# Mutating a nanobody against a YdhG-like protein

The target is a YdhG-like domain-containing protein from Saccharospirillum salsuginis: MGQLALDWYRQAYACGGDITEVMHDGQPTLCVEGAAFVYVDVFSAHANLGFFQGAELPDPSNLLEGKGRFMRHVKLRVGAEVDEAALRELILAAYDDVKTRLKLDADV

The starting binder is a nanobody (VHH): QVQLVESGGGSVQAGGSLRLSCAASGKTSRIATMGWFRQAPGKEREGVAALNWDTGSTYYADSVKGRFTVSLDNAKNTVYLQMNSLKPEDTALYYCAAGPVYLWNPRLEKNYKYWGQGTQVTVSA

Here is the predicted structure of the unmutated complex.
């Protein structure tokens, strides 16, 4: 269960050289310049690949679940099919999104 | 694009309480993290308390733990700082700040893009 989610997490980590990893609330978490964009959460029967700004991501294949203001996740289970191309696109979109948000001009 | 307005500052005697408010307006859908910072005369601005809007997780500086409480009213887009057992050392200009990203360590100023003008808190001995 954890290995399946960690494989996708590693693909997210590979999106760019500016990605750092932290342990946040006990979860492996990927960040750019202190801004978190992806995490992994492992349960007994499934794992979640989480997206801190998931509500703002394009999701034409409807992979994202969750009810938070922004946070969404993709549920992963051993033996269950997932649209891998769609999930890779979602991961790339999450990386691009966090970098875009970091460049927003916020005057004081 | 996002405006933050603090209120609730004032003067109190040591041991007293104040409640600060920070009302957010404009493109508030961009706010993922909000924090409170303070700057005493002649000192650097420091993080006091912070809240991640989605998770509700809160963070506090060691100097205020147990005395200050940060909370959120989603319906009003307003964050509060309840300050109890105030000390002269808490005298400072208090700023509300907000950022468009989930900050894994929200006590740090980095990536707080939106800042209020500040509200003065003065605690007399």
């Amino acid at each position: 269960m954890g290995q399946l989610a960690l494989d996708w997490y590693r693909q997210a980590y590979a999106c760019g050289g500016d990605i750092t990893e932290v342990m946040h609330d006990g979860q492996p978490t990927l960040c750019v310049e202190g801004a978190a964009f992806v995490y992994v959460d492992v349960f007994s029967a499934h794992a979640n690949l989480g997206f801190f700004q998931g509500a703002e991501l394009p999701d034409p294949s409807n992979l994202l679940e969750g009810k938070g203001r922004f946070m969404r996740h993709v549920k992963l289970r051993v033996g269950a099919e997932v649209d891998e191309a769609a999930l890779r696109e979602l991961i790339l979109a999450a990386y691009d999104d966090v970098k875009t948000r970091l460049k927003l001009d916020a005057d004081v | 694009q996002v405006q933050l307005v603090e209120s609730g500052g004032g003067s109190v005697q040591a041991g007293g309480s104040l409640r600060l408010s920070c009302a957010a307006s404009g493109k508030t859908s961009r706010i993922a993290t909000m924090g409170w910072f303070r700057q005493a005369p002649g000192k650097e601005r420091e993080g006091v308390a912070a809240l991640n809007w989605d998770t509700g997780s809160t963070y506090y500086a060691d100097s205020v733990k147990g005395r200050f409480t940060v909370s959120l009213d989603n319906a009003k887009n307003t964050v509060y700082l309840q300050m109890n057992s105030l000390k002269p050392e808490d005298t400072a200009l208090y700023y509300c700040a907000a950022g468009p990203v989930y900050l894994w360590n929200p006590r740090l100023e980095k990536n707080y893009k939106y800042w209020g003008q500040g509200t003065q808190v003065t605690v007399s001995a």

Each chain is numbered sequentially, without an antibody scheme. The binder's CDR1 and CDR2 meet a target loop running from Gly68 to Met71. Its CDR3 lies against target strands carrying Val22, His24, Cys31 and Ala36, and reaches a helix carrying Arg101 and Leu102. All structures and outcomes here come from computation, not experiment.

Each mutant is compared with the current lead, initially the starting binder.

## 1. Binder position 102

In the event of mutating tyrosine 102 to valine, affinity for the target will probably decrease. This CDR3 tyrosine hydrogen-bonds to the target's His24, rests against His24 and Phe52, and pairs backbones with Ala36. The mutant yields no reliable model, but valine plausibly lacks the reach and polar tip for this site.

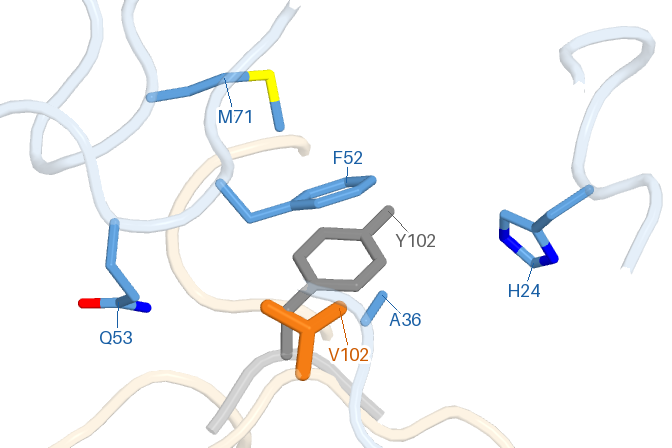
Tyrosine 102 to valine near target His24, Ala36 and Phe52, with the old side chain gray, the new one orange and target residues blue. Dashes in these pictures mark polar contacts in a single prediction; some don't hold up in repeat predictions, and the text doesn't count them.

## 2. Binder position 32

A change is made to CDR1: alanine 32 to isoleucine. The predicted outcome for binding is essentially no change. Isoleucine keeps alanine's contact with the target's Phe70 and adds Gln53. Elsewhere, binder Asp54 gains target Phe70 while binder Lys110 loses target Glu33. The lead keeps alanine.

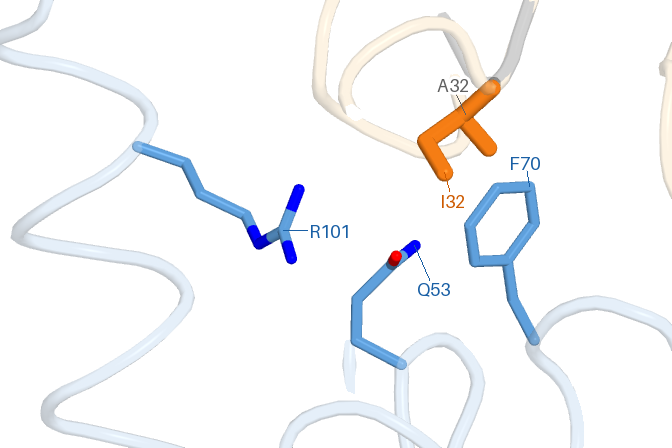
Alanine 32 to isoleucine near target Gln53 and Phe70.

## 3. Binder positions 53 and 100

If the binder takes on tryptophan 53 to arginine and proline 100 to phenylalanine, its engagement with the target will likely be impaired. In CDR2, Trp53 lies against the target's Arg69. In CDR3, Pro100 touches target Leu104 and hydrogen-bonds through its backbone to Arg101. The mutant cannot be placed confidently, and neither mutation can be blamed alone.

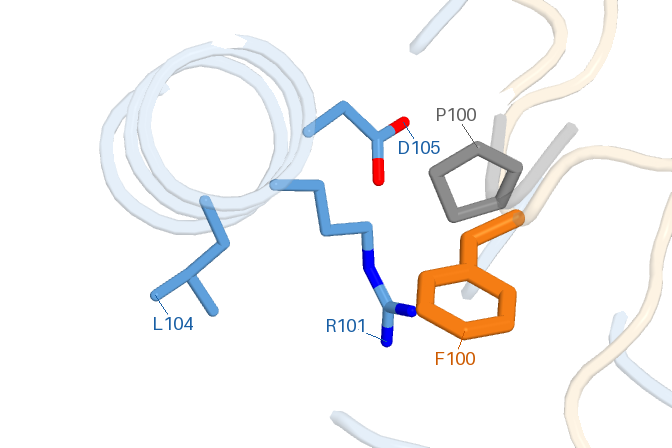
Proline 100 to phenylalanine near target Arg101, Leu104 and Asp105.

## 4. Binder position 54

Note: aspartate 54 to serine is expected to weaken the complex. This CDR2 aspartate nestles against the target's Gly68, Arg69 and Met71, hydrogen-bonding to the backbone from Arg69 to Met71. No dependable arrangement emerges with serine, which is polar but perhaps too short.

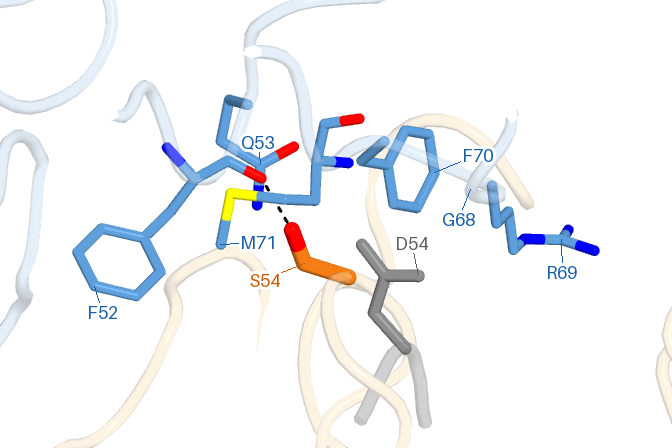
Aspartate 54 to serine beside target residues Gly68 to Met71.

## 5. Binder position 54

Put simply, aspartate 54 to glycine is predicted to make this binder stick less tightly. Its placement becomes uncertain. Glycine offers no side chain to the target's Gly68 to Met71 loop and may also loosen CDR2.

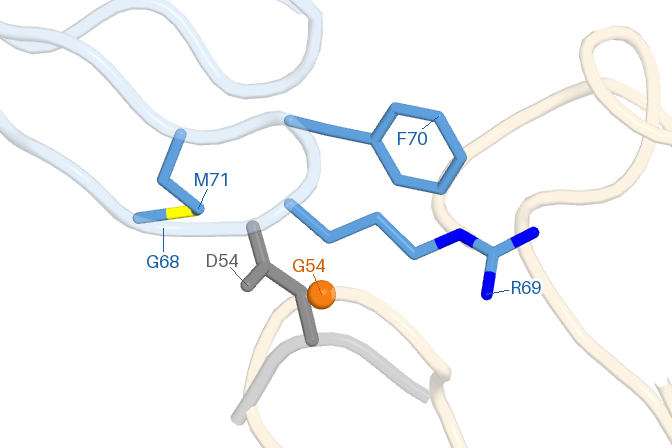
Aspartate 54 to glycine beside target Gly68, Arg69, Phe70 and Met71.

## 6. Binder positions 100 and 104

With proline 100 to phenylalanine and tryptophan 104 to isoleucine, predicted binding improves over the current lead. Phe100 keeps the backbone bond to the target's Arg101 but loses proline's contact with Leu104. Ile104, also in CDR3, retains tryptophan's contacts with target Val22 and Cys31 and its backbone pairing with Gly34. It stops packing against Gly34 and reaches His24 and Ala36.

Elsewhere, the backbone of binder Ser29 bonds to target Arg69, binder Asp54 touches target Phe70, and binder Arg30 approaches the like-charged target Arg101. A compact hydrophobic group may suit the strands better, though this comparison cannot divide the credit. Both mutations enter the lead.

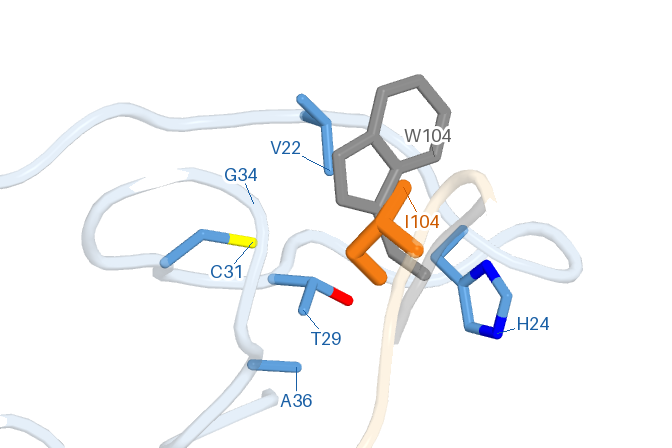
Tryptophan 104 to isoleucine near target Val22, His24, Cys31 and Ala36.

## 7. Binder position 54

In the event of mutating aspartate 54 to tryptophan, affinity will probably decrease sharply. Aspartate contacts every target residue from Gly68 to Met71, whereas the mutant has no trustworthy placement. The large indole ring probably cannot fit this snug, polar turn.

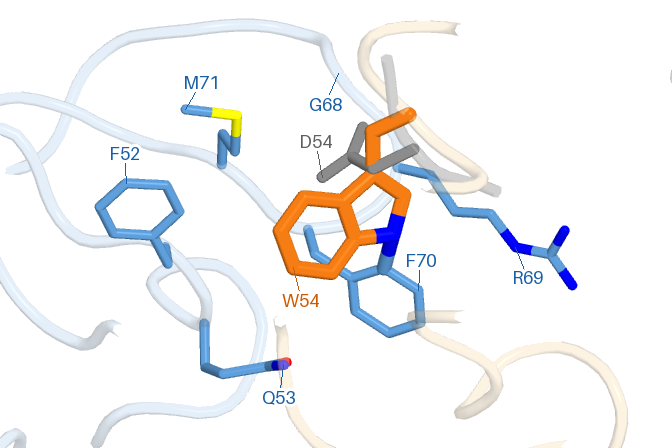
Aspartate 54 to tryptophan near target Phe52 and residues Gly68 to Met71.

## 8. Binder position 104

A change is made to the binder: isoleucine 104 to aspartate. The predicted outcome is a decline. Aspartate keeps the target's Cys31 and the Gly34 pairing, and gains a backbone hydrogen bond to His24, but no longer packs against Val22, His24 or Ala36. Other contacts shift, and binder Phe100 loses its bond to target Arg101. A charge on this largely nonpolar patch is probably costly.

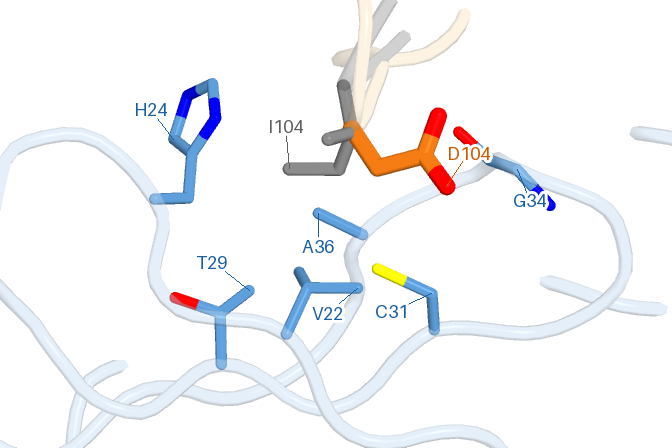
Isoleucine 104 to aspartate near target Val22, His24, Cys31 and Gly34.

## 9. Binder position 102

If the binder takes on tyrosine 102 to methionine, its engagement will likely be severely impaired. Tyrosine's contacts with the target's His24, Ala36 and Phe52 give way to an unreliable model. Methionine has length but neither ring nor hydroxyl, suggesting that hydrophobicity alone is insufficient.

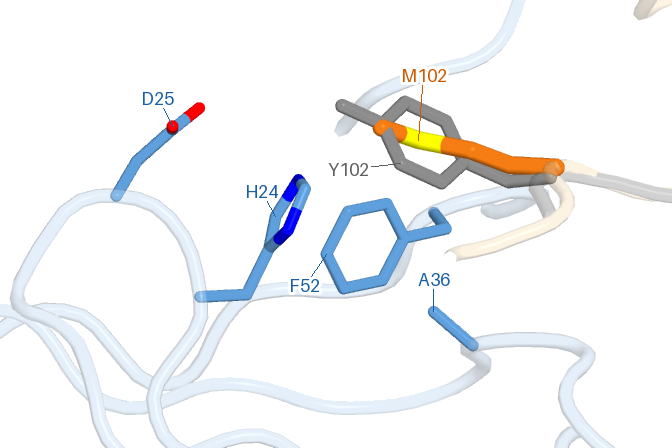
Tyrosine 102 to methionine near target His24, Ala36 and Phe52.

## 10. Binder positions 54 and 102

Note: aspartate 54 to asparagine with tyrosine 102 to tryptophan is expected to weaken the complex greatly. The pair alters the hydrogen-bonding partners of both the target's Arg69 to Met71 backbone and its His24. Asparagine removes a charge and tryptophan adds bulk, but with no credible model their effects cannot be separated here.

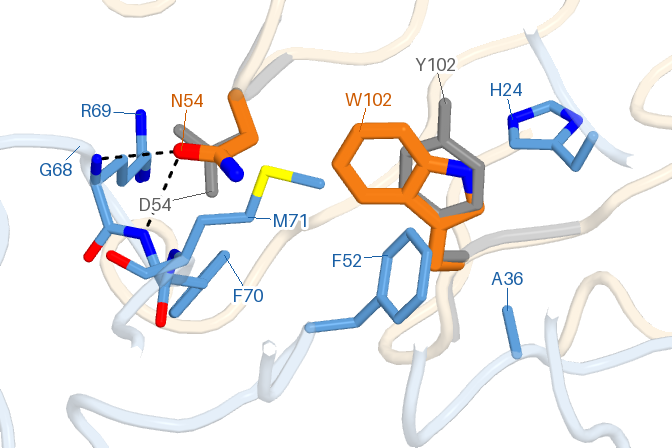
Aspartate 54 to asparagine and tyrosine 102 to tryptophan near target His24, Phe52 and residues Gly68 to Met71.

## 11. Binder position 104

Put simply, isoleucine 104 to tyrosine should make the modelled binder stick less tightly. Tyrosine holds on to the target's Val22, Cys31 and Gly34 backbone but loses His24 and Ala36. A flat ring seems to fill this patch less well than a branched chain.

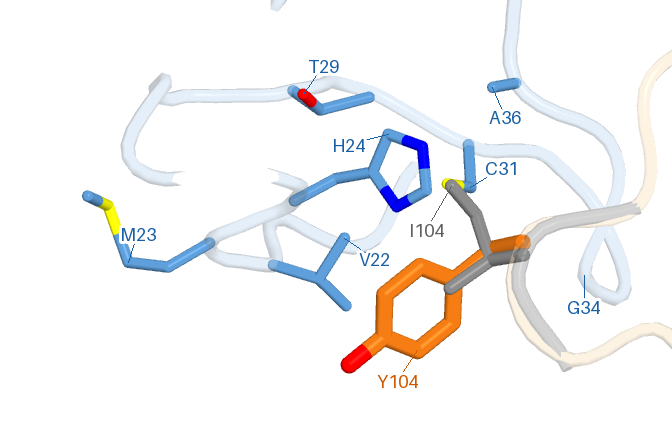
Isoleucine 104 to tyrosine near target Val22, His24, Cys31 and Ala36.

## 12. Binder position 111

With asparagine 111 to lysine, predicted binding persists about unchanged. This CDR3 asparagine hydrogen-bonds to the backbone of target Glu33 and touches target Leu102. Lysine trades both for packing and a salt bridge with Glu33, apparently an even exchange. Asparagine stays.

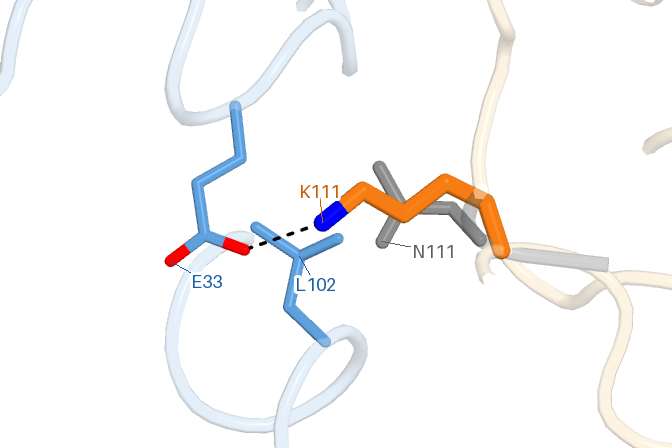
Asparagine 111 to lysine near target Glu33 and Leu102.

## 13. Binder position 114

In the event of mutating tyrosine 114 to asparagine, affinity will probably stay put. At this end of CDR3, packing against the target's Asp105 becomes a hydrogen bond to it. Either contact seems to serve, and the lead keeps tyrosine.

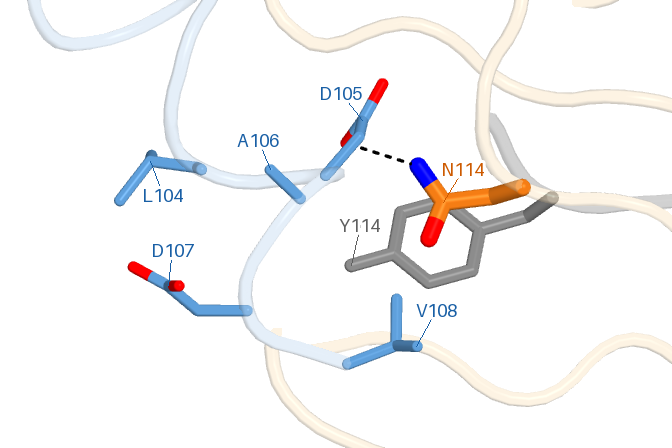
Tyrosine 114 to asparagine near target Asp105 and Ala106.

## 14. Binder position 53

A change is made to the binder: tryptophan 53 to arginine. The predicted outcome is an improvement, and arginine joins the lead. Like tryptophan, it lies against the target's Arg69, now bringing two positive charges together. Binder Thr28 and Ser29 lose their backbone bonds to Arg69, and binder Lys113 leaves target Asp105. Arginines can stack, but these contacts do not explain the gain.

This mutant differs from the unfavorable third one only in having isoleucine instead of tryptophan at 104. Alongside Arg53 and Phe100, then, the predictions prefer Ile104.

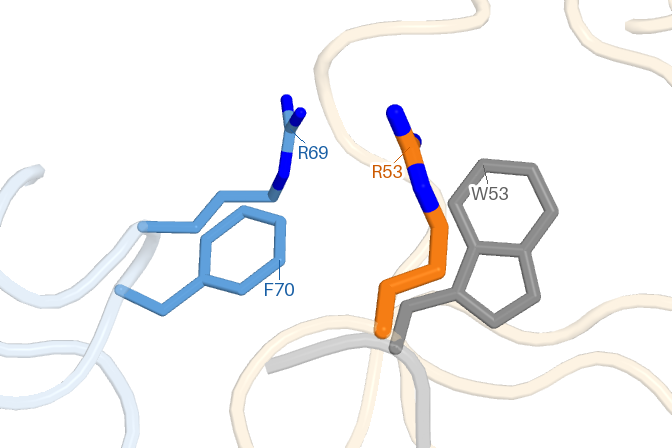
Tryptophan 53 to arginine near target Arg69 and Phe70.

## 15. Binder position 54

If the binder takes on aspartate 54 to asparagine, its engagement will likely be preserved. Asparagine still touches the target's Phe70 and Met71, loses Gly68 and Arg69, and bonds to the Phe52 backbone instead of the loop's. Size and polarity may therefore matter more than charge. This casts suspicion on Trp102 in the tenth mutant, although the lead has since changed. Aspartate is retained.

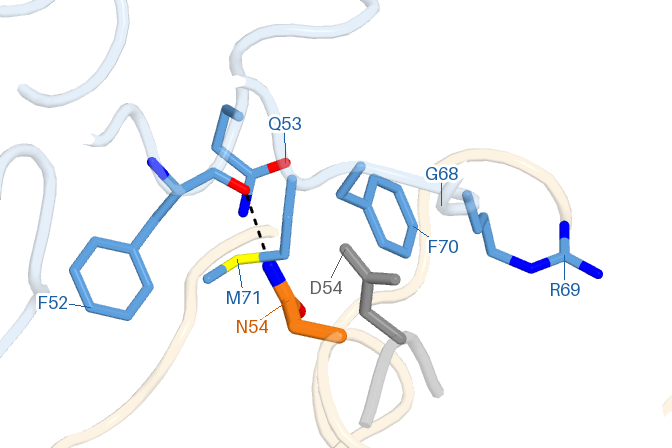
Aspartate 54 to asparagine near target Phe52, Phe70 and Met71.

## 16. Binder position 100

Note: phenylalanine 100 to methionine is expected to leave the complex about unchanged. The backbone bond to the target's Arg101 survives, while contact with target Ala106 disappears, as does that between binder Ala32 and target Phe70. The ring appears dispensable, though the lead keeps it.

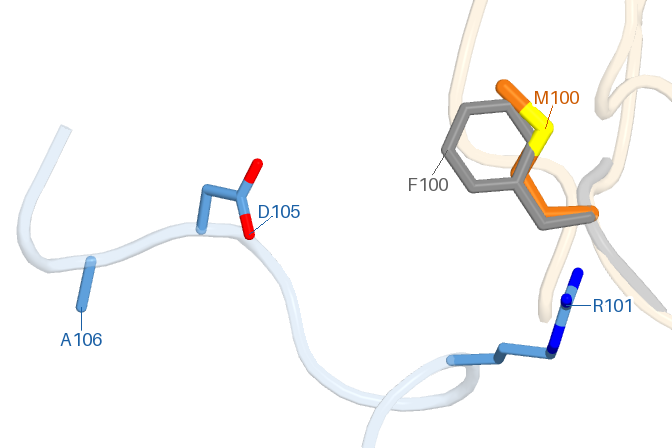
Phenylalanine 100 to methionine near target Arg101 and Ala106.

## 17. Binder position 111

Put simply, asparagine 111 to aspartate is predicted to make this binder stick less tightly. Aspartate loses the backbone bond to target Glu33 and the contact with target Leu102, and only grazes Glu33. Unlike asparagine or lysine, it has no side-chain hydrogen to donate, and the glutamate probably repels it.

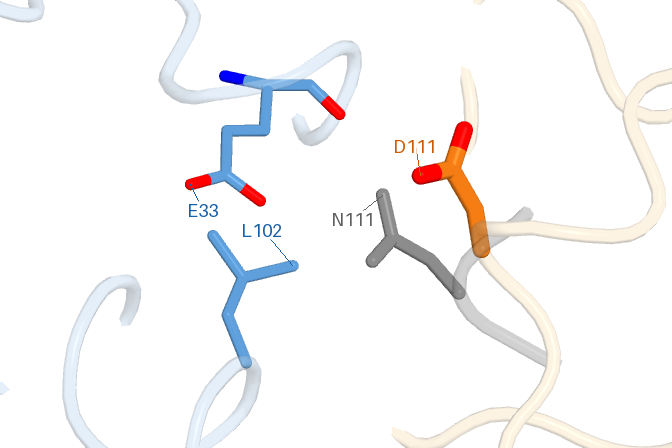
Asparagine 111 to aspartate near target Glu33 and Leu102.

## 18. Binder position 52

With asparagine 52 to isoleucine, predicted binding improves, and the mutation is kept. Neither residue makes lasting contact with the target, so contacts offer no explanation. Isoleucine might help shape CDR2 for its neighbors Arg53 and Asp54.

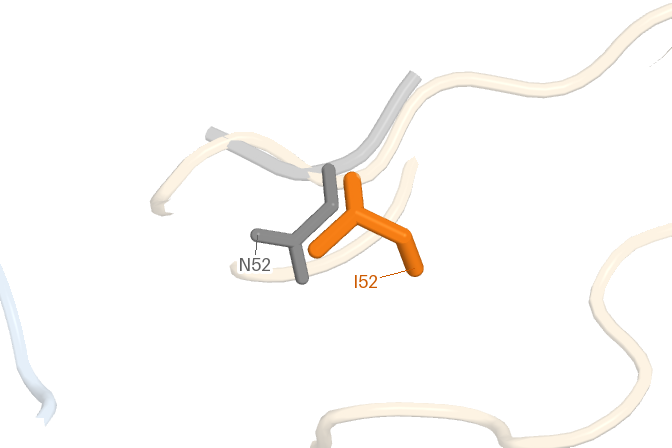
Asparagine 52 to isoleucine, with no target residue close enough to be drawn.

## What the predictions favor

The best design carries Ile52, Arg53, Phe100 and Ile104. Its interface is confidently modelled, and it is predicted to bind far better than the starting nanobody.

Its sequence is: QVQLVESGGGSVQAGGSLRLSCAASGKTSRIATMGWFRQAPGKEREGVAALIRDTGSTYYADSVKGRFTVSLDNAKNTVYLQMNSLKPEDTALYYCAAGFVYLINPRLEKNYKYWGQGTQVTVSA

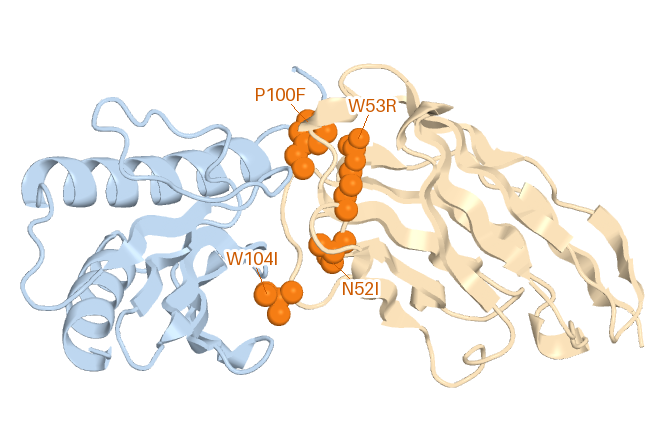
The final complex, with the target pale blue, the binder pale orange and side chains that differ from the start as orange spheres.

The predictions favor a binder built around three positions. Tyrosine at 102 supplies a ring and a hydrogen bond for the target's Phe52 and His24, and valine and methionine are poor substitutes. Aspartate or asparagine at 54 fits the target's Gly68 to Met71 loop, where smaller and bulkier residues both fare worse. A branched hydrophobic residue at 104 covers the target's Val22, His24, Cys31 and Ala36 better than an acid or an aromatic ring.

Around these, they favor a hydrogen-bond donor at binder position 111, avoiding negative charge beside target Glu33. Binder positions 32, 100 and 114 show some tolerance. Isoleucine at 52 and arginine at 53 are preferred for unclear reasons, the arginine only in designs that also carry Ile104.